The target is the heme-degrading monooxygenase HmoA from Actinomycetes.

Target sequence: MICCQFIFKPGTYDDDFHRLDAEIDAYARSLPGFDRVEKWLSPEGDVVNAMYYFTDRKSVAQLGRFPTHREAKEQVDRWYDGYRIVVSDVRATYGDGRLPAPASAHPADDREQP

Starting antibody Fv, numbered sequentially along each chain: VH: EVQLVESGGGLVKPGGSLKLSCTASGFTFSEYSMSWVRQTPEKRLEWVAFIRHNGGRKYYPDTVKGRFTISRDNAENTLYLQMSSLKSEDTAIYYCARVTSLFFKYWGLGTTLTVSS VL: DIQMTQSPSSLSASLGGRVTITCKASQDISIYLAWYQHKPGKGPRLLIHYASHRLPGIPSRFSGSGSGRDYSFSISNLEPEDVATYYCLQVYRRPSFGAGTKLELK

All structures and binding outcomes described here are computed predictions, and none has been measured in an assay.

## Mutant 1: heavy L102→K + light Y50→D

Heavy L102, in CDR-H3, lies against target P10, T12 and Y13 and forms a backbone hydrogen bond with P10. Light Y50, in CDR-L2, rests on target L41. With both replaced, predicted binding is weaker than in the starting design.

The lysine keeps the hydrogen bond but loses T12, and the aspartate hardly reaches L41. Both mutations put a charge against largely nonpolar surface, so either could be responsible.

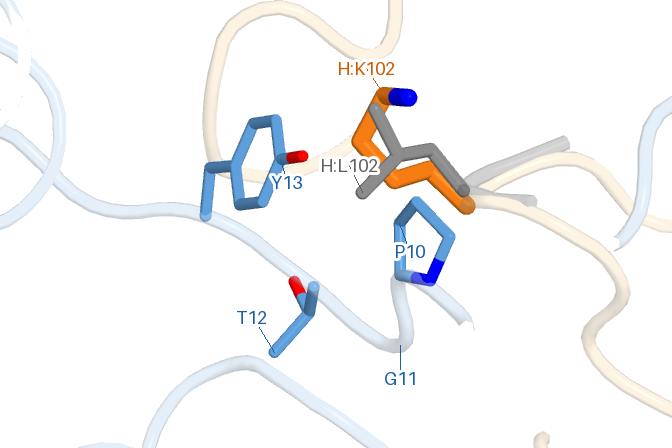
Heavy L102→K beside target P10, G11, T12 and Y13, with the old side chain in gray, the new one in orange and target residues in blue. Each close-up shows one of several predicted models, with close polar atoms joined by dashes; the discussion ignores those that don't recur across predictions.

## Mutant 2: heavy K105→R

Heavy K105, in CDR-H3, forms a salt bridge with target E44 and a hydrogen bond to its backbone. Arginine here probably makes no real difference to predicted affinity, and the starting design is retained.

The salt bridge survives while the hydrogen bond goes, which suggests that the positive charge matters more than the group carrying it.

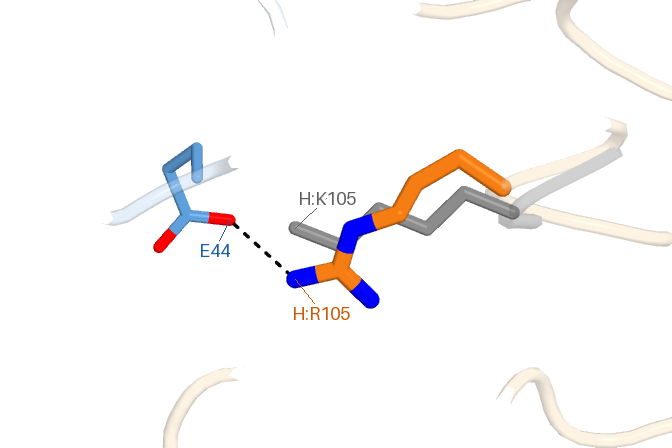
Heavy K105→R beside target E44.

## Mutant 3: light Y50→I + Y92→G

Light Y50 contacts target L41, while light Y92, in CDR-L3, leans on target H18 and hydrogen-bonds to it through its own backbone. Replacing the two tyrosines is predicted to be a setback.

Isoleucine only grazes L41. Glycine preserves the hydrogen bond but has no side chain to lay against H18, and the new contacts that light R93 makes with that histidine apparently do not compensate. The loss of either ring may explain the result.

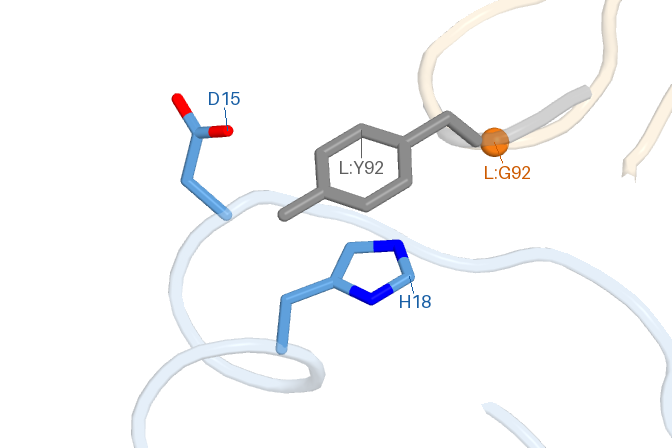
Light Y92→G beside target D15 and H18.

## Mutant 4: heavy L102→H

Heavy L102, which covers target P10, T12 and Y13, is now changed alone. Histidine tends to worsen binding in the model.

It still touches P10 and Y13, but loses T12, and the backbone hydrogen bond moves from P10 to target G11. A flat, polar ring seems to fit this loop less well than a branched hydrocarbon.

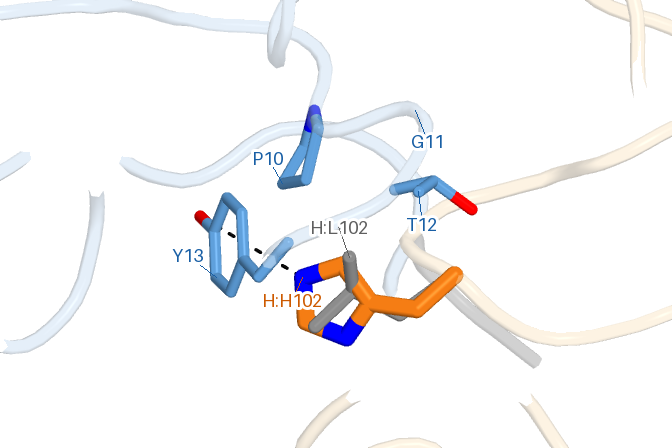
Heavy L102→H beside target P10, G11, T12 and Y13.

## Mutant 5: heavy R52→K

Heavy R52, in CDR-H2, forms a salt bridge with target D81 and hydrogen-bonds to the backbone of target D77 and R78. In the lysine mutant, binding is predicted to be stronger, and this becomes the best design so far.

Lysine keeps the salt bridge and the bond to D77, and exchanges R78 for the backbone of target Y80. Its compact ammonium group may sit among these oxygen atoms more comfortably than a broad guanidinium group.

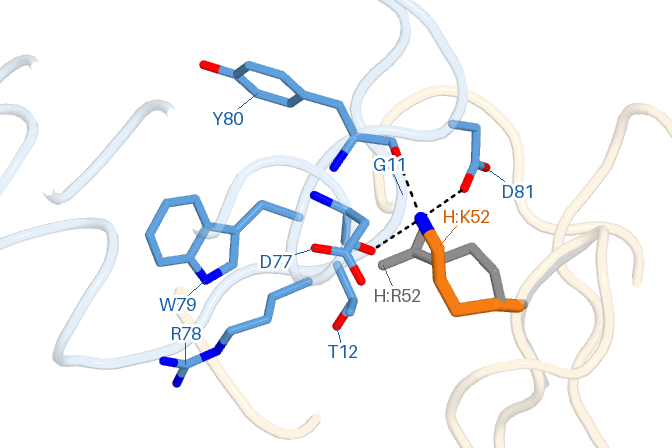
Heavy R52→K beside target D77, R78, W79, Y80 and D81.

## Mutant 6: light Y32→P

Light Y32, in CDR-L1, sits against target Y13 and H18. The predictions point to a probable loss of affinity with proline, so the design carrying only heavy R52→K stands.

Proline makes no lasting contact with the target. It is presumably too short to reach the two rings, and its constrained backbone may also reshape the loop.

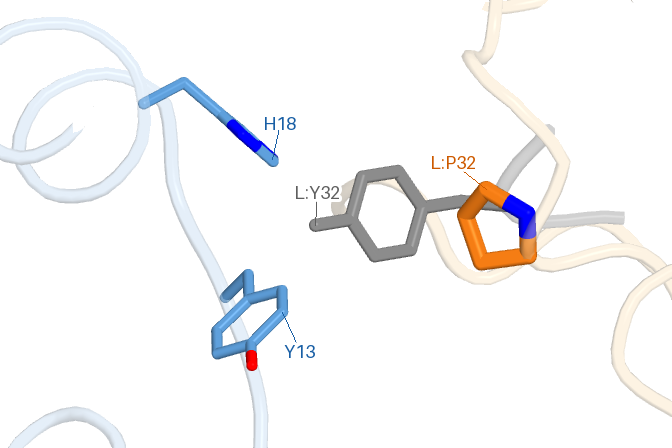
Light Y32→P beside target Y13 and H18.

## Mutant 7: heavy T100→N + S101→D

Both CDR-H3 residues touch target D46, and heavy S101 also hydrogen-bonds to the backbone of target P10 and G45. The pair of mutations is likely a setback for modelled binding.

Asparagine stays on D46, whereas aspartate lies against P10 and G45 without the hydrogen bonds of serine. A carboxylate near the acidic target residues E44 and D46 is a plausible cause, although this mutant does not separate the two changes.

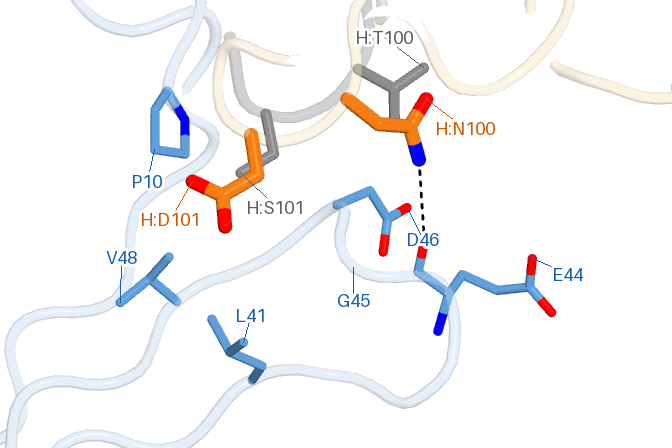
Heavy T100→N + S101→D beside target P10, E44, G45 and D46.

## Mutant 8: heavy K105→R

The lysine that pairs with target E44 is again replaced by arginine, this time with heavy K52 present. The mutation leaves predicted binding much as it is in the best design so far and is not carried forward.

As before, the salt bridge remains and the bond to the E44 backbone disappears. Either basic residue appears to serve.

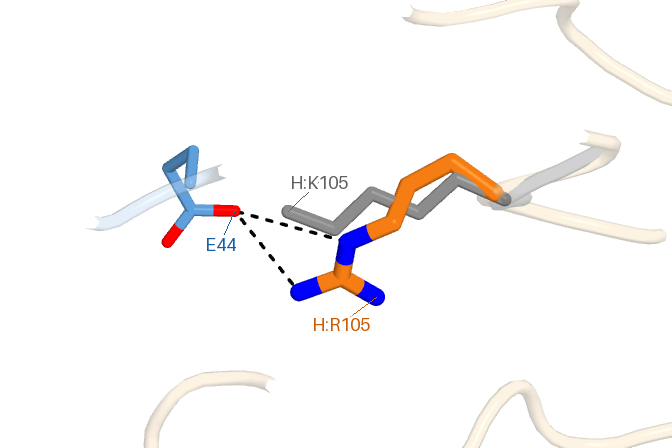
Heavy K105→R beside target E44.

## Mutant 9: heavy H53→R + R57→Y

In CDR-H2, heavy H53 touches target D81. Heavy R57 lies along target D77 and R78, forming a salt bridge with the first while close to the like charge of the second. The double mutant is predicted to bind as strongly as the best design so far, which stays unchanged.

The new arginine adds a hydrogen bond to the D81 backbone. The tyrosine keeps the packing but gives up both the salt bridge and the repulsion, so gains and losses may cancel.

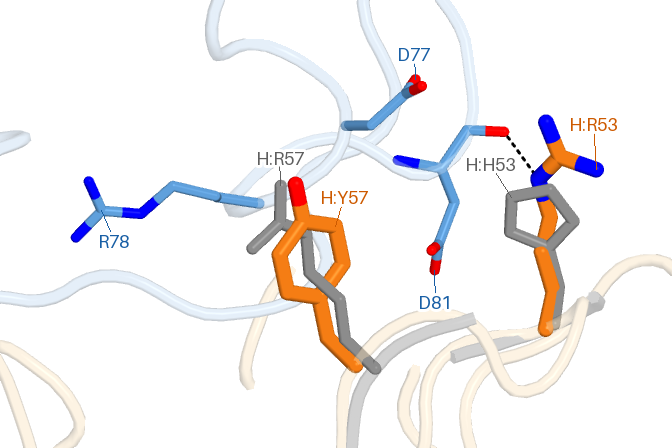
Heavy H53→R + R57→Y beside target D77, R78 and D81.

## Mutant 10: heavy T100→I + light Y92→T

Heavy T100 rests on target D46, and light Y92 on target H18. Together these mutations probably lower the computed affinity.

Isoleucine still meets D46, but threonine retains only the backbone hydrogen bond to H18. Heavy L102 also loses its bond to target P10, and heavy F50 its contact with target G11. The result agrees with mutant 3 in suggesting a role for the light Y92 ring, though neither isolates it.

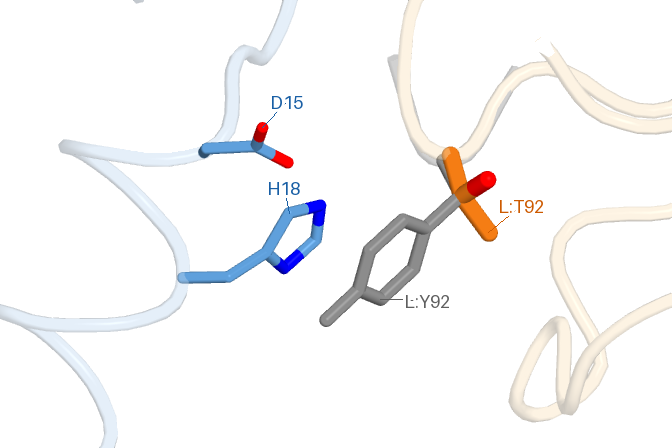
Light Y92→T beside target D15 and H18.

## Mutant 11: heavy S33→Y + T100→P

Heavy S33, in CDR-H1, hydrogen-bonds to target D81, and heavy T100 contacts target D46. This combination is predicted to be a setback.

The tyrosine spreads over target G11, T12 and D81 without that hydrogen bond, while the proline scarcely meets the target. Heavy K52 shifts its salt bridge from D81 to target D77 and releases the target Y80 backbone, and heavy H53 leaves D81. The bulky ring may crowd this polar network, although proline could also distort CDR-H3.

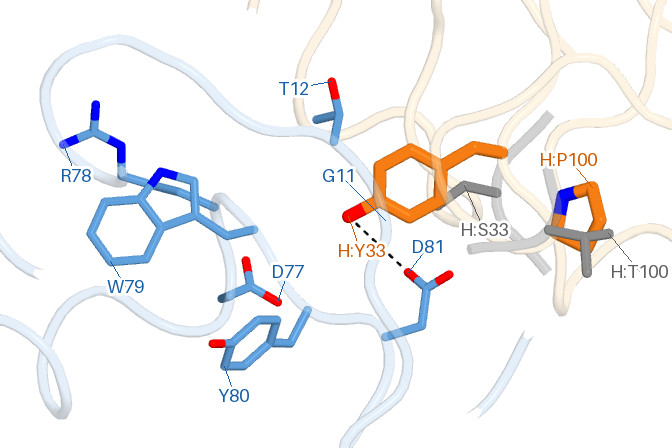
Heavy S33→Y + T100→P beside target G11, T12, D77, Y80 and D81.

## Mutant 12: light R94→G

Light R94, in CDR-L3, makes only a glancing contact with target Y13. Glycine tends to leave modelled binding alone and is not adopted.

The contact remains marginal, so the arginine side chain probably contributes little to the interface.

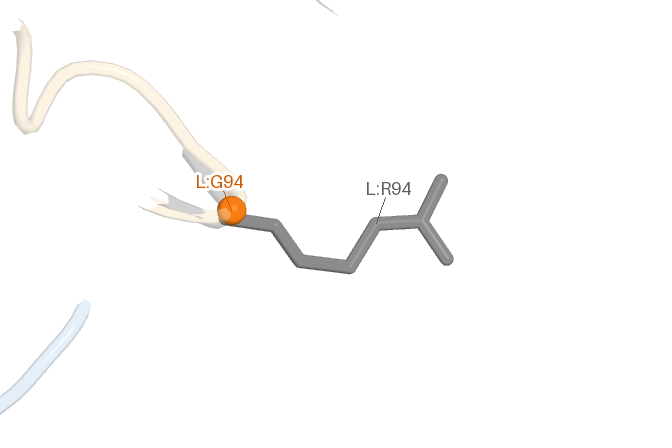
Light R94→G, with no target residue near enough to be shown.

## Mutant 13: heavy T100→S + light Y32→F

Heavy T100 touches target D46, and light Y32 meets target Y13 and H18. In this mutant, predicted binding matches that of the best design so far, and neither mutation is kept.

Serine largely withdraws from D46, while phenylalanine maintains the contacts of tyrosine. Taken with mutant 6, this suggests that light position 32 needs its ring more than its hydroxyl.

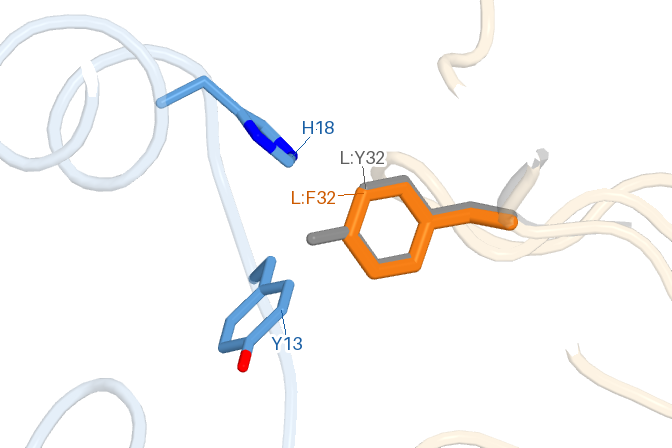
Light Y32→F beside target Y13 and H18.

## Mutant 14: heavy H53→F + S101→G

Heavy H53 lies against target D81, while heavy S101 touches target D46 and hydrogen-bonds to the backbone of target P10 and G45. The model indicates a probable gain in affinity, and both mutations join heavy R52→K in the best design so far.

Phenylalanine remains on D81, and glycine only brushes its target neighbours, giving up the bonds of serine. New hydrogen bonds appear elsewhere: from the backbone of heavy E31 to target K9, from the backbone of heavy S33 to D81, and from heavy Y106 to target E44. Removing a side chain may let the heavy chain settle more closely, but the credit cannot be divided between the mutations.

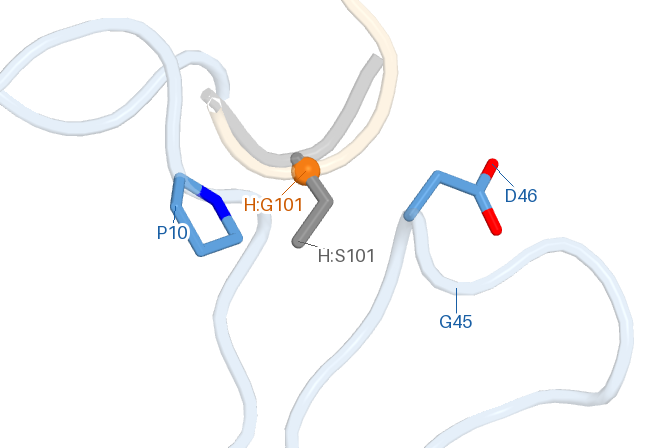
Heavy S101→G beside target P10, G45 and D46.

## Mutant 15: heavy G101→K + light H49→I

Heavy G101 makes slight contact with target P10, G45 and D46, and the framework residue light H49 with target L41 and G45. The double mutation is predicted to be a major setback.

Lysine presses against target P10, L41, G45, D46 and V48, isoleucine only grazes G45, and heavy Y106 loses its hydrogen bond to target E44. The added contacts may reflect a charged side chain forced into a tight, partly hydrophobic space, though the light-chain change could contribute.

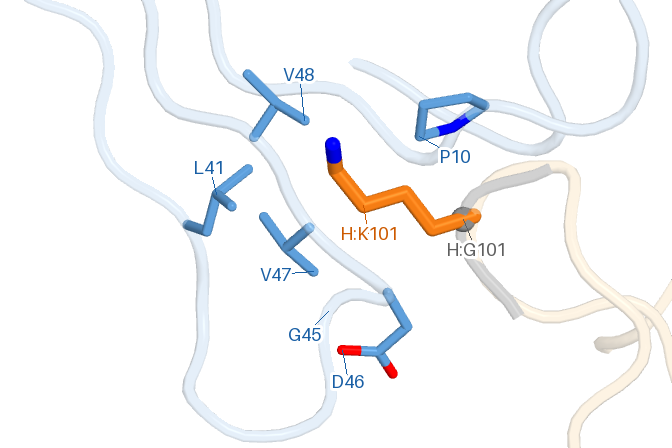
Heavy G101→K beside target P10, L41, G45, D46 and V48.

## Mutant 16: heavy G101→D

The glycine next to target P10, G45 and D46 is here replaced alone. Aspartate sharply worsens predicted binding, and mutant 14 remains the best design so far.

It makes only marginal contacts, and its neighbours are disturbed: heavy L102 loses its hydrogen bond to P10, heavy V99 leaves target G11, and light Y50 leaves target L41. Repulsion from D46 may play a part, but since the lysine mutant also fares badly, lack of room is the simpler explanation.

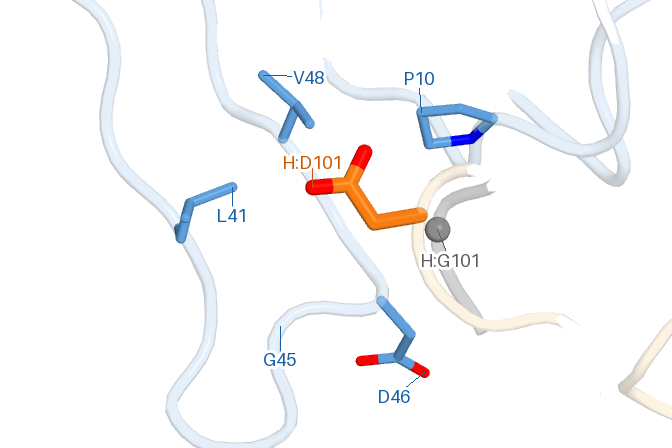
Heavy G101→D beside target P10, L41, G45, D46 and V48.

## Mutant 17: heavy L102→R

Heavy L102 still covers target P10, T12 and Y13 and bonds to the P10 backbone. With arginine in its place, binding is expected to be far weaker than in the best design so far.

Arginine touches the whole stretch from P10 to Y13 but lacks the backbone bond. The backbone bonds of heavy E31 to target K9 and heavy S33 to target D81 also vanish. As with lysine and histidine, a polar side chain seems poorly suited to this site.

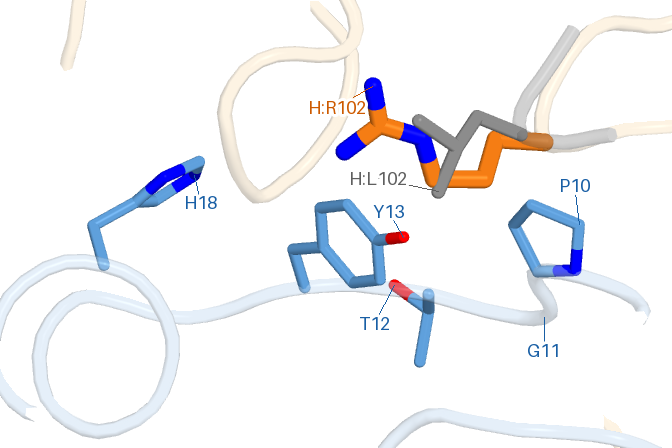
Heavy L102→R beside target P10, G11, T12 and Y13.

## Mutant 18: heavy Y59→P + V99→E

Heavy Y59, in CDR-H2, rests on target T12, and heavy V99, in CDR-H3, on target G11. These mutations probably reduce the predicted affinity and are not retained.

Proline has no stable contact with the target, and glutamate hardly meets G11. The backbone bonds of heavy E31 and S33 are lost as well. Either change could loosen the fit around the target loop.

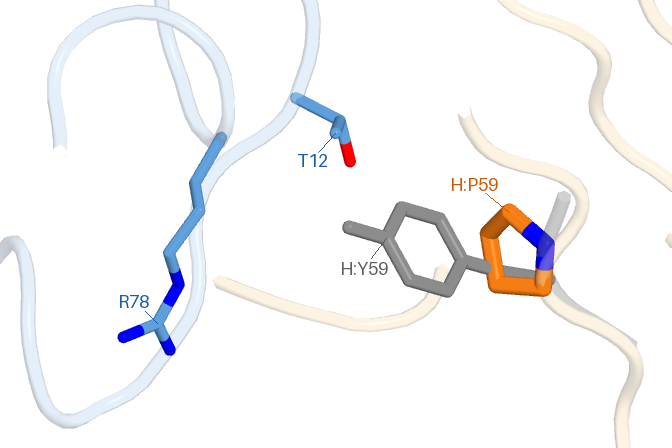
Heavy Y59→P beside target T12 and R78.

## What the target favors

The best design overall is mutant 14, carrying heavy R52→K + H53→F + S101→G. It is predicted to bind far better than the starting design, with a confidently modelled interface.

Final sequence: VH: EVQLVESGGGLVKPGGSLKLSCTASGFTFSEYSMSWVRQTPEKRLEWVAFIKFNGGRKYYPDTVKGRFTISRDNAENTLYLQMSSLKSEDTAIYYCARVTGLFFKYWGLGTTLTVSS VL: DIQMTQSPSSLSASLGGRVTITCKASQDISIYLAWYQHKPGKGPRLLIHYASHRLPGIPSRFSGSGSGRDYSFSISNLEPEDVATYYCLQVYRRPSFGAGTKLELK

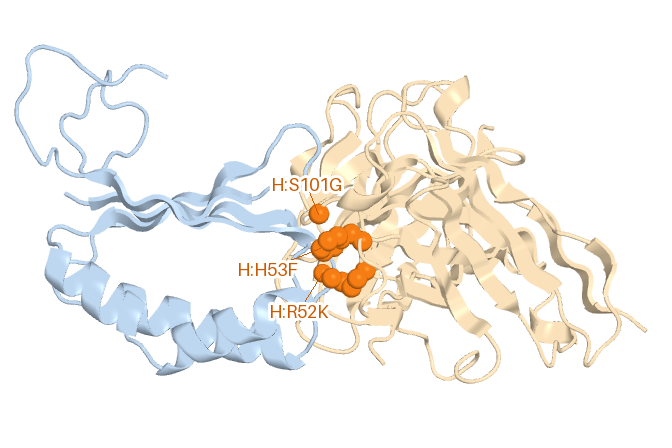
The whole final complex, with the target in pale blue, the binder in pale orange and side chains that differ from the start as orange spheres.

The predictions favor uncharged, closely fitting side chains around the target loop from P10 to Y13. Heavy L102 is central, supported by heavy F50, Y59 and V99, and every polar replacement tried for it lowers predicted binding. Beside it, heavy position 101 appears best kept very small, with glycine in the best design and neither charge favored.

At target D81, the predictions favor lysine over arginine at heavy 52, alongside a small hydrogen-bonding residue at heavy 33. Heavy 53 carries phenylalanine, although its separate contribution is unknown. Target E44 pairs with either lysine or arginine at heavy 105, and in the final model also with heavy R98 and Y106.

On the light chain, the predictions favor an aromatic ring at position 32 against target Y13 and H18. They also support keeping light Y50 on target L41 and light Y92 on H18, though these are tested only in combinations, whereas the side chain of light R94 seems dispensable. The changes they disfavor are bulk or charge at heavy 101, polar groups at heavy 102, and the removal of rings that lie against the target.